# Substitutions in a minibinder against an archaeal nicotinamide-nucleotide adenylyltransferase

Target sequence: MSGGLFIGRFQPFHLGHLEAVKFILSKEPAVIIAVGSAQYSHTPENPFTAGERVEIIQRTLRGSGIDLTRCSIIPVPDIGEHRLWVSRVISFCPPFKKVYSNNGLVKILFEEAGFDVEPVPFFNRQVYVATEIRKMMATGGGWRTLLHPSAVEYLESIDCERRLAIIMKEAGPDR

Starting binder sequence: MFEEYVRILERLLKLHGYKSPFLQRLYDIIKKAYEADGLDEEIDAEGKEAAKEFDDYIMKNVFQ

In silico complex, binder last:
């Protein structure tokens, strides 16, 4: 009936995120993956479009044998006021009663709106860091082992290393 | 309007162990505006500016 909410930017969705989804699905009939800041792309913090992020997530879930009928992937654009942001998430998503997040601010905001918030276990937190993955993409580092192979195939097809290298060079240290 | 910001900031300050001068400043301004209840235009305007600054902070930090 209702699912558990998992919200993030997913820039990109990595194997640590997959572990969180598997955990949620062990406790909930469905998971709602809300892709935040959906309006941004081609910046150091948000290099991939919402559509690209959805594709990466879908490939990862399918390649991992997860039943996609249990998954909703919902892009959610930012909005300038926090009370409107929570309401936007609620209105964009299928029904949920529980939020799965380790972010203390997310916990406060959704509890104030009447939702339960539960942490997710996250092994190897130091290995699966989206910021470090993006830096590896920009420099030709070892990012491929941190993502599902089907997501890697997609990311190579859009030449993500060239994109990240250009974005990071244009931004510069002081940009 | 200010009441919701006050509640959230009180919890957030507690989460930070009351060690964020930035959040404390926003809280003090917004609390003052809440208590003034619209009777002082300058205090109300300062509260609205602080609320916008807090909203910018939230949007930077909900995905951290």
């Amino acid at each position: 009936m209702s699912g558990g909410l998992f919200i993030g930017r997913f820039q990109p969705f990595h194997l640590g995120h997959l572990e969180a989804v598997k955990f949620i699905l062990s406790k909930e009939p469905a998971v709602i993956i809300a892709v935040g800041s959906a309006q941004y792309s081609h910046t150091p913090e948000n290099p991939f479009t919402a559509g690209e992020r959805v594709e990466i997530i879908q490939r990862t879930l399918r390649g991992s044998g997860i039943d996609l009928t249990r998954c909703s992937i919902i892009p959610v654009p930012d909005i300038g006021e926090h009370r409107l942001w929570v309401s936007r998430v609620i209105s964009f998503c299928p029904p949920f009663k529980k939020v799965y997040s380790n972010n203390g601010l997310v916990k406060i905001l959704f509890e104030e709106a009447g939702f339960d918030v539960e942490p997710v276990p996250f092994f190897n937190r130091q290995v699966y860091v989206a910021t470090e993955i993006r830096k590896m993409m920009a420099t030709g580092g070892g990012w491929r082992t941190l993502l599902h192979p089907s997501a890697v195939e997609y990311l190579e097809s859009i030449d993500c290393e060239r994109r990240l290298a250009i974005i990071m060079k244009e931004a510069g240290p002081d940009r | 309007m200010f009441e919701e910001y006050v509640r959230i900031l009180e919890r957030l300050l507690k989460l930070h162990g009351y060690k964020s001068p930035f959040l404390q400043r926003l809280y003090d301004i917004i609390k003052k505006a809440y208590e003034a209840d619209g009777l002082d235009e300058e205090i109300d305007a300062e509260g609205k500016e602080a609320a916008k600054e807090f909203d910018d902070y939230i949007m930077k930090n909900v995905f951290q």

All structures and outcomes described here were computed, and none was measured.

1. V62I altered a binder loop residue that lay against the target's Trp85, Leu105 and Val106 and hydrogen-bonded through its backbone to Asn103. Predicted binding was unchanged, and the starting design was kept. Isoleucine made the same contacts, suggesting that this hydrophobic patch had room for an extra carbon but little use for it.

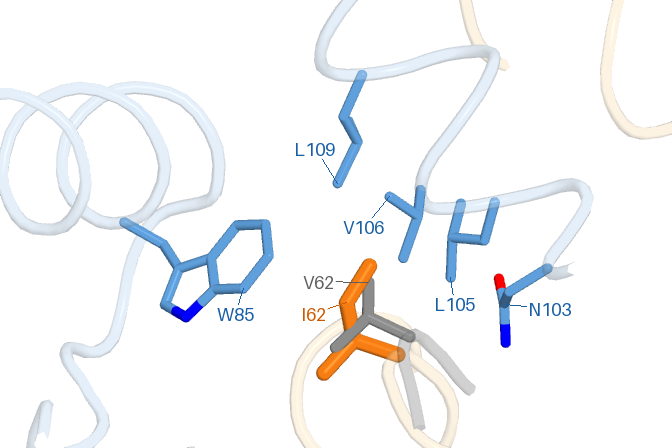
V62I near target Trp85, Asn103, Leu105 and Val106, with the old side chain in gray, the new one in orange and target residues in blue. Dashes in these pictures mark polar contacts in a single prediction; a bond that most other predictions lack is treated as absent in the text.

2. F63Y added a hydroxyl to the neighboring loop residue, whose ring rested on target Ile7, Gly8, Arg9, Gly36 and Trp85. The predicted effect was positive, and the variant became the best design so far. Tyrosine kept all five contacts and added a hydrogen bond to Trp85. That bond probably explained the gain, which came even though binder Val62 lost its bond to target Asn103 and binder Ile8 left target Glu112.

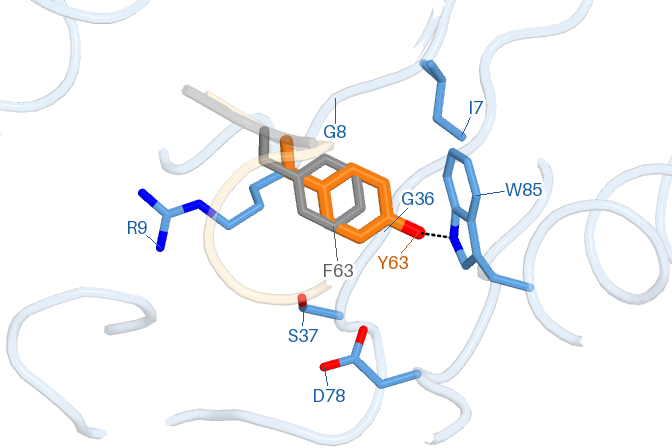
F63Y among target Ile7, Gly8, Arg9, Gly36 and Trp85.

3. Q64N shortened the binder's last residue, whose backbone hydrogen-bonded to target Asn103. Predicted binding stayed level, and the substitution was not adopted. Asparagine preserved the bond, as might be expected of a main-chain interaction.

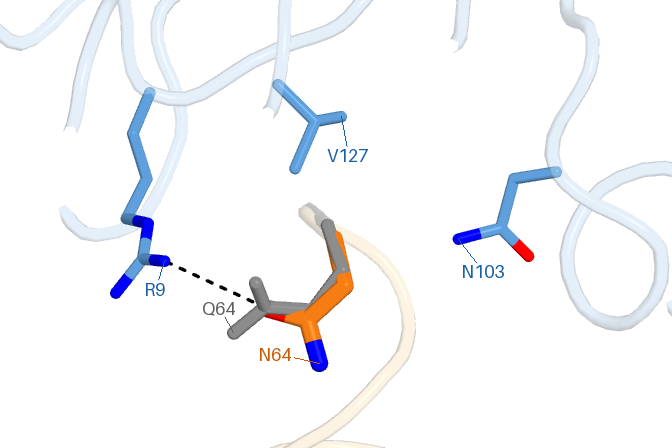
Q64N beside target Arg9, Asn103 and Val127.

4. V62I was tried again, now alongside binder Tyr63, where the valine touched target Trp85, Leu105 and Val106. The predicted effect was neutral, so valine stayed. Isoleucine matched the packing and restored the backbone bond to Asn103, which apparently counted for little.

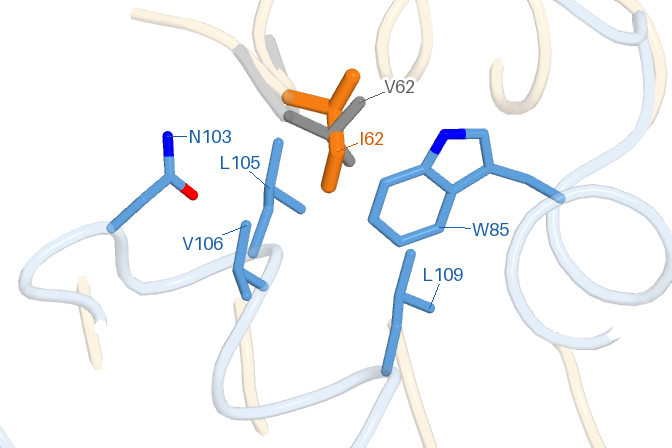
V62I with target Trp85, Asn103, Leu105 and Val106.

5. Y63D put a small acid in place of the ring that spanned target Ile7, Gly8, Arg9, Gly36 and Trp85. Predicted binding was greatly reduced, and tyrosine was retained. Aspartate formed a salt bridge with Arg9 and hydrogen bonds with Arg9 and Ser37, but it lost Ile7 and Trp85 and sat near the target's similarly charged Asp78. The new polar contacts seemed a poor exchange for aromatic packing.

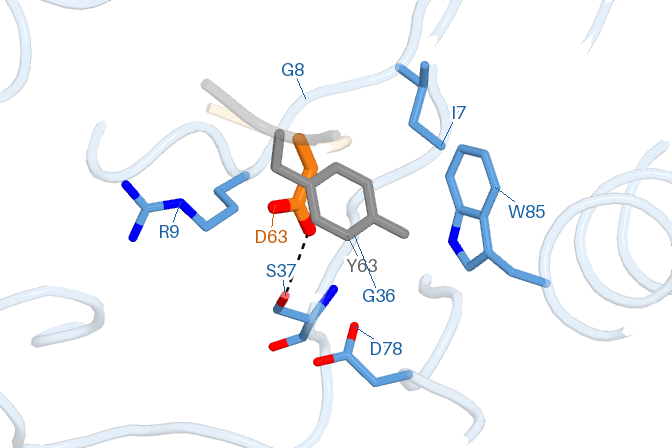
Y63D near target Ile7, Arg9, Ser37, Asp78 and Trp85.

6. R7M replaced an arginine in the binder's first helix that formed a salt bridge with target Glu112. The predicted effect was negative, and the variant was set aside. Methionine only grazed Glu112, so the likely cost was an ion pair lost with almost no packing in return.

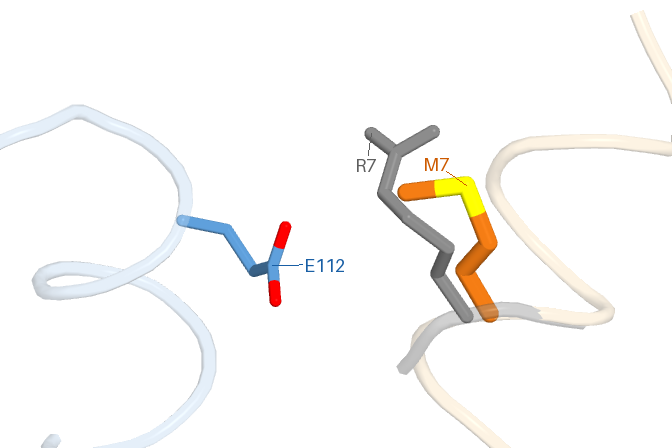
R7M opposite target Glu112.

7. D55Q neutralized an aspartate in the binder's third helix that lay against the target's acidic Glu81 and hydrogen-bonded to His82. Predicted binding was reduced, and aspartate remained. Glutamine kept those contacts without the charge repulsion, so its own interactions did not explain the result. Changes elsewhere may have contributed: binder Met59 moved from target Asp78 to Gly80 and His82, while binder Ile8 and Val62 lost target Leu109 and Val106, respectively.

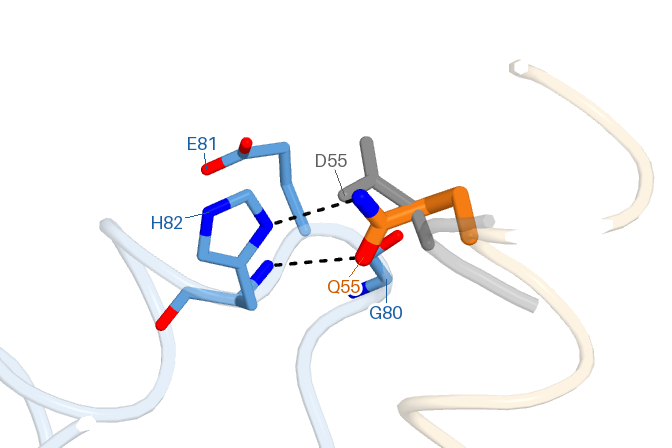
D55Q beside target Gly80, Glu81 and His82.

8. R11L changed a first-helix arginine that touched target Ile108 and formed salt bridges with Glu111 and Glu112. This left predicted binding unchanged, and arginine was kept. Leucine packed against Ile108 and Glu112, and binder Ile8 regained contact with Glu112. Unlike at binder position 7, new packing may have compensated for the lost charge.

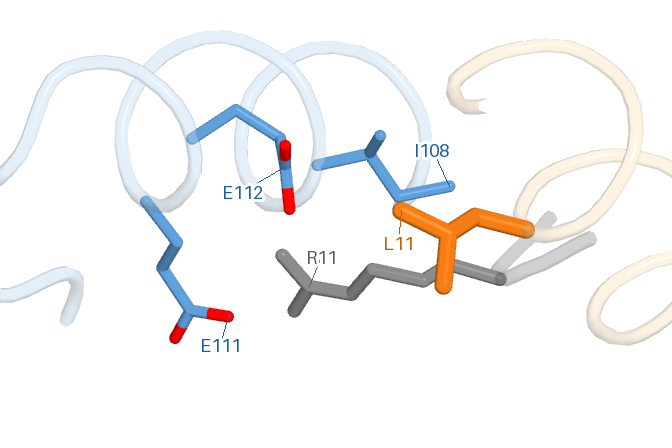
R11L facing target Ile108, Glu111 and Glu112.

9. Y18N shrank a binder loop residue that, in the best design so far, touched target Gly104 and hydrogen-bonded to its backbone. The predicted effect was negligible, and the substitution was not carried forward. Asparagine made no lasting contact with the target, which suggested that the tyrosine contributed little in this pose.

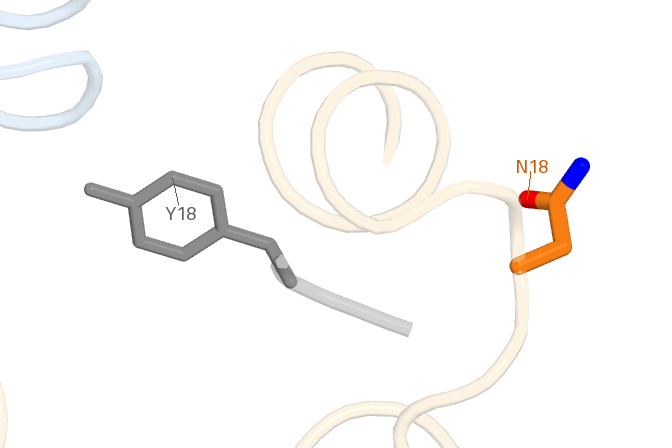
Y18N, with the old binder superimposed on the new pose and no target residue near enough to draw.

10. Y63W enlarged the ring that lay on target Ile7, Gly8, Arg9, Gly36 and Trp85 and hydrogen-bonded to Trp85. Predicted binding was reduced, so tyrosine stayed. Tryptophan reached Val76 and made hydrogen bonds to Asp78 and the Arg9 backbone, but gave up the Gly8 contact and the Trp85 bond. It fared better than aspartate had, probably because it preserved aromatic packing, yet the site appeared to suit tyrosine's shape and hydroxyl more closely.

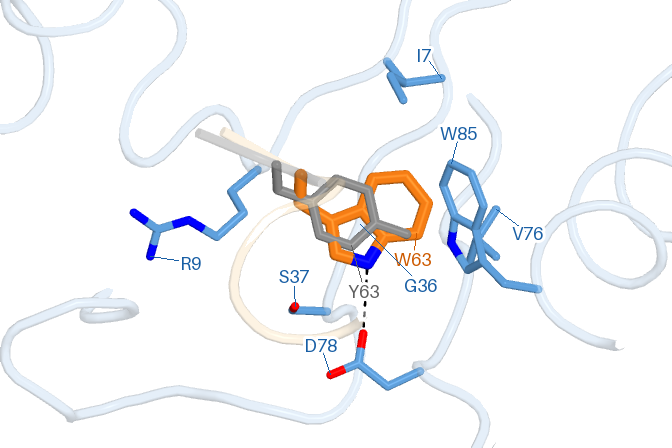
Y63W among target Ile7, Arg9, Gly36, Val76, Asp78 and Trp85.

11. Y5E placed an acid in the first helix where tyrosine had leaned on target His82. Predicted binding was improved, and this became the best design so far. Glutamate formed a salt bridge with target Arg83 and touched Leu84. The surrounding interface also rearranged: binder Glu4 reached target Leu84 and Ser87, binder Ile8 left target His82 and Ile108, and binder Asp55 now paired with target Arg88. The gain may have reflected this new arrangement as much as the Arg83 salt bridge.

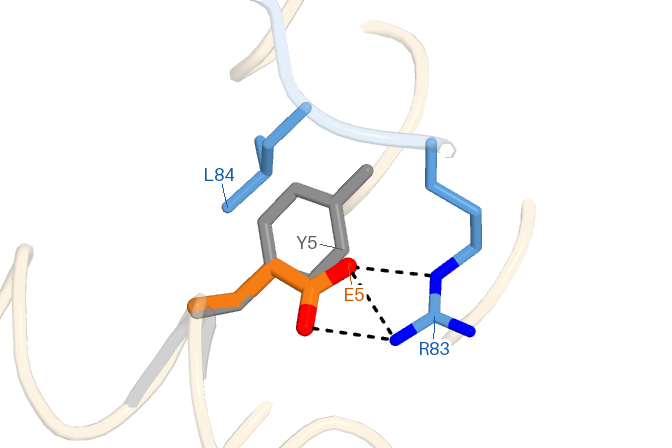
Y5E near target Arg83 and Leu84, with the old binder superimposed on the new pose.

12. D55Y replaced the aspartate that now touched target Leu84, hydrogen-bonded to the Trp85 backbone and paired with Arg88. Predicted binding was essentially unchanged, and aspartate was retained. Tyrosine lay against His82 and Arg83 instead, and binder Glu5 lost its salt bridge. Renewed packing of binder Ile8 on target Ile108, and of binder Leu15 and Tyr18 on target Gly104, may have balanced the losses.

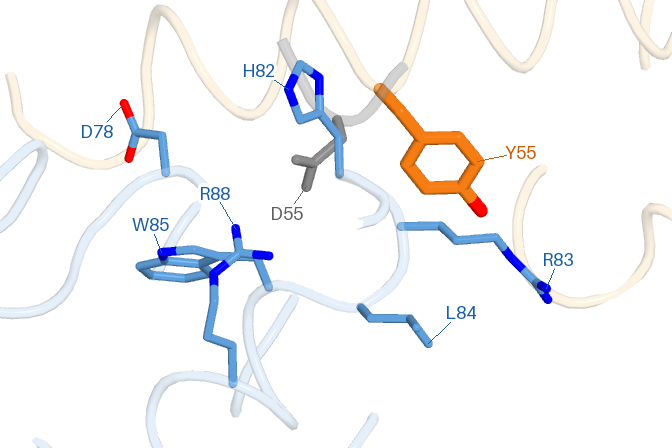
D55Y with target His82, Arg83, Leu84, Trp85 and Arg88.

13. M59E introduced a charge at a third-helix position that rested on target Asp78 and Trp85. The predicted effect was negative, and methionine was kept. Glutamate gained a salt bridge with Arg88 but lost Trp85 and brought its carboxylate close to Asp78. Repulsion and lost hydrophobic contact probably outweighed the ion pair.

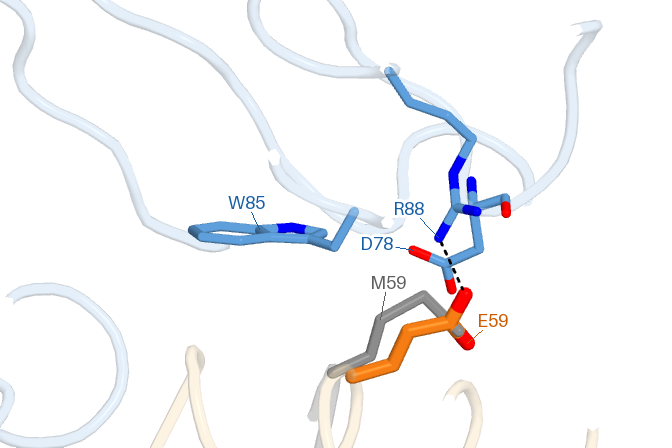
M59E beside target Asp78, Trp85 and Arg88.

14. Y63I substituted a branched aliphatic side chain for the tyrosine, which now touched target Ile7, Arg9, Gly36 and Trp85 and hydrogen-bonded to Trp85. Predicted binding was sharply reduced, and the variant was discarded. Isoleucine kept only a backbone hydrogen bond to Arg9, and binder Glu4 and Glu5 both lost target Leu84. Hydrophobicity alone seemed insufficient at a site where a flat ring could reach several residues at once.

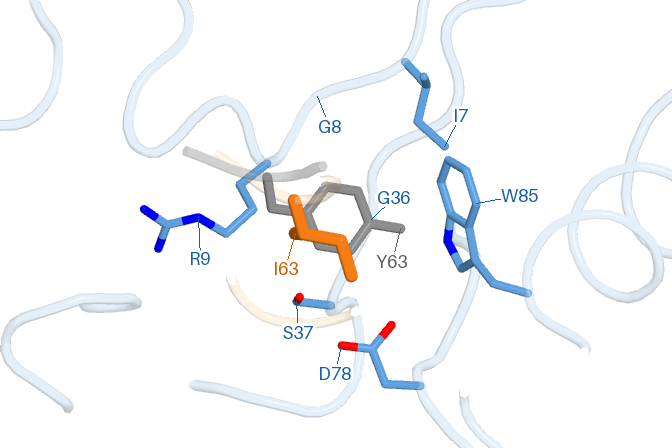
Y63I near target Ile7, Gly8, Arg9, Gly36 and Trp85.

15. F54N exchanged a third-helix phenylalanine, which lay against target Leu84, for a small polar residue. The predicted effect was strongly negative, and phenylalanine stayed. The variant could not be placed reliably on the target, so its contacts were uncertain. The ring may have been needed to cover Leu84, to support the binder's own fold, or both.

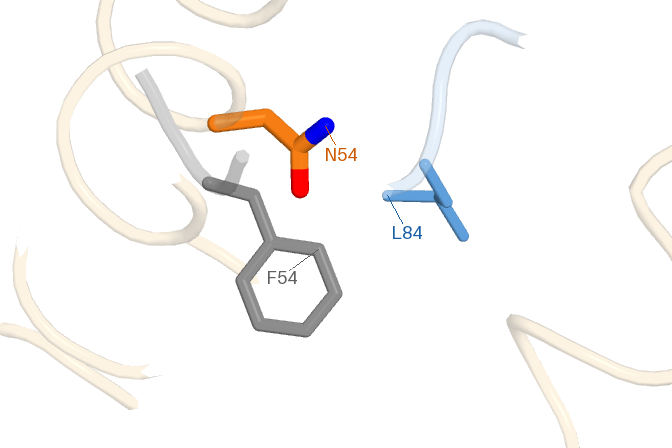
F54N near target Leu84, with the variant superimposed on the earlier design's pose.

16. E4L changed a first-helix glutamate that touched target Leu84 and hydrogen-bonded to Ser87. Predicted binding was improved, and the substitution was adopted. Leucine gave up the hydrogen bond and packed against both Leu84 and Glu112. Binder Arg7 and Arg11 made additional contacts with Glu112, and binder Ala51 reached target Arg83. A nonpolar side chain probably suited Leu84 better and avoided placing an acid near Glu112.

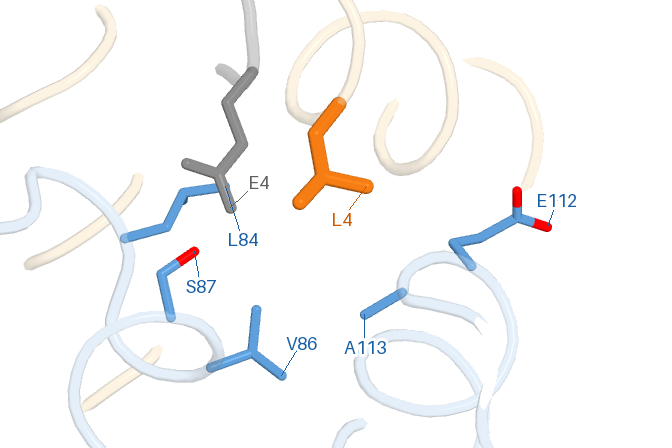
E4L among target Leu84, Val86, Ser87, Glu112 and Ala113.

The best design overall carried E4L+Y5E+F63Y. Its predicted binding was greatly improved over the start, and its interface was modelled with confidence.

Final binder sequence: MFELEVRILERLLKLHGYKSPFLQRLYDIIKKAYEADGLDEEIDAEGKEAAKEFDDYIMKNVYQ

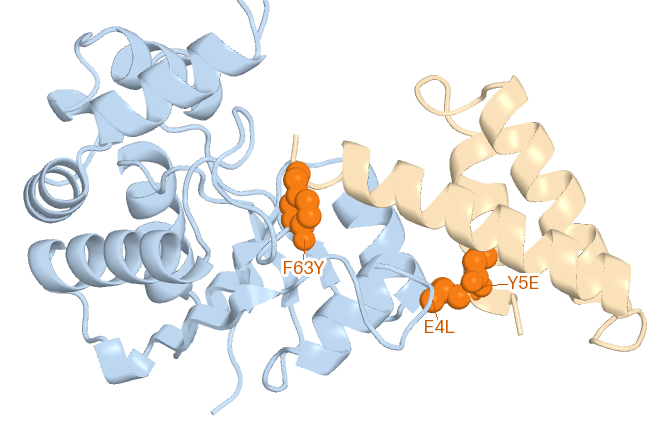
The final complex, with the target in pale blue, the binder in pale orange and the side chains that differ from the start as orange spheres.

The predictions favored an aromatic anchor at binder position 63, filling the site formed by target Ile7, Gly8, Arg9, Gly36 and Trp85. Tyrosine, with its hydrogen bond to Trp85, did best. Phenylalanine and tryptophan trailed it, and aspartate and isoleucine fell far behind. They also favored nonpolar cover for target Leu84, supplied by binder Leu4 and Phe54, and for target Trp85, supplied by binder Met59. Binder Ile8, Leu12 and Ile58 added hydrophobic contacts around target Leu105, Ile108 and Leu109, though these positions were not varied.

Charge was favored in particular places: binder Glu5 opposite target Arg83, and binder Arg7 opposite target Glu112. Binder positions 11, 18, 62 and 64 tolerated the alternatives tried, while position 55 accepted tyrosine in one pose and disfavored glutamine in another. Above all, the predictions argued against removing the rings at binder positions 54 and 63, and against trading contact with target Trp85 for an acid near target Asp78, even when that acid gained a salt bridge.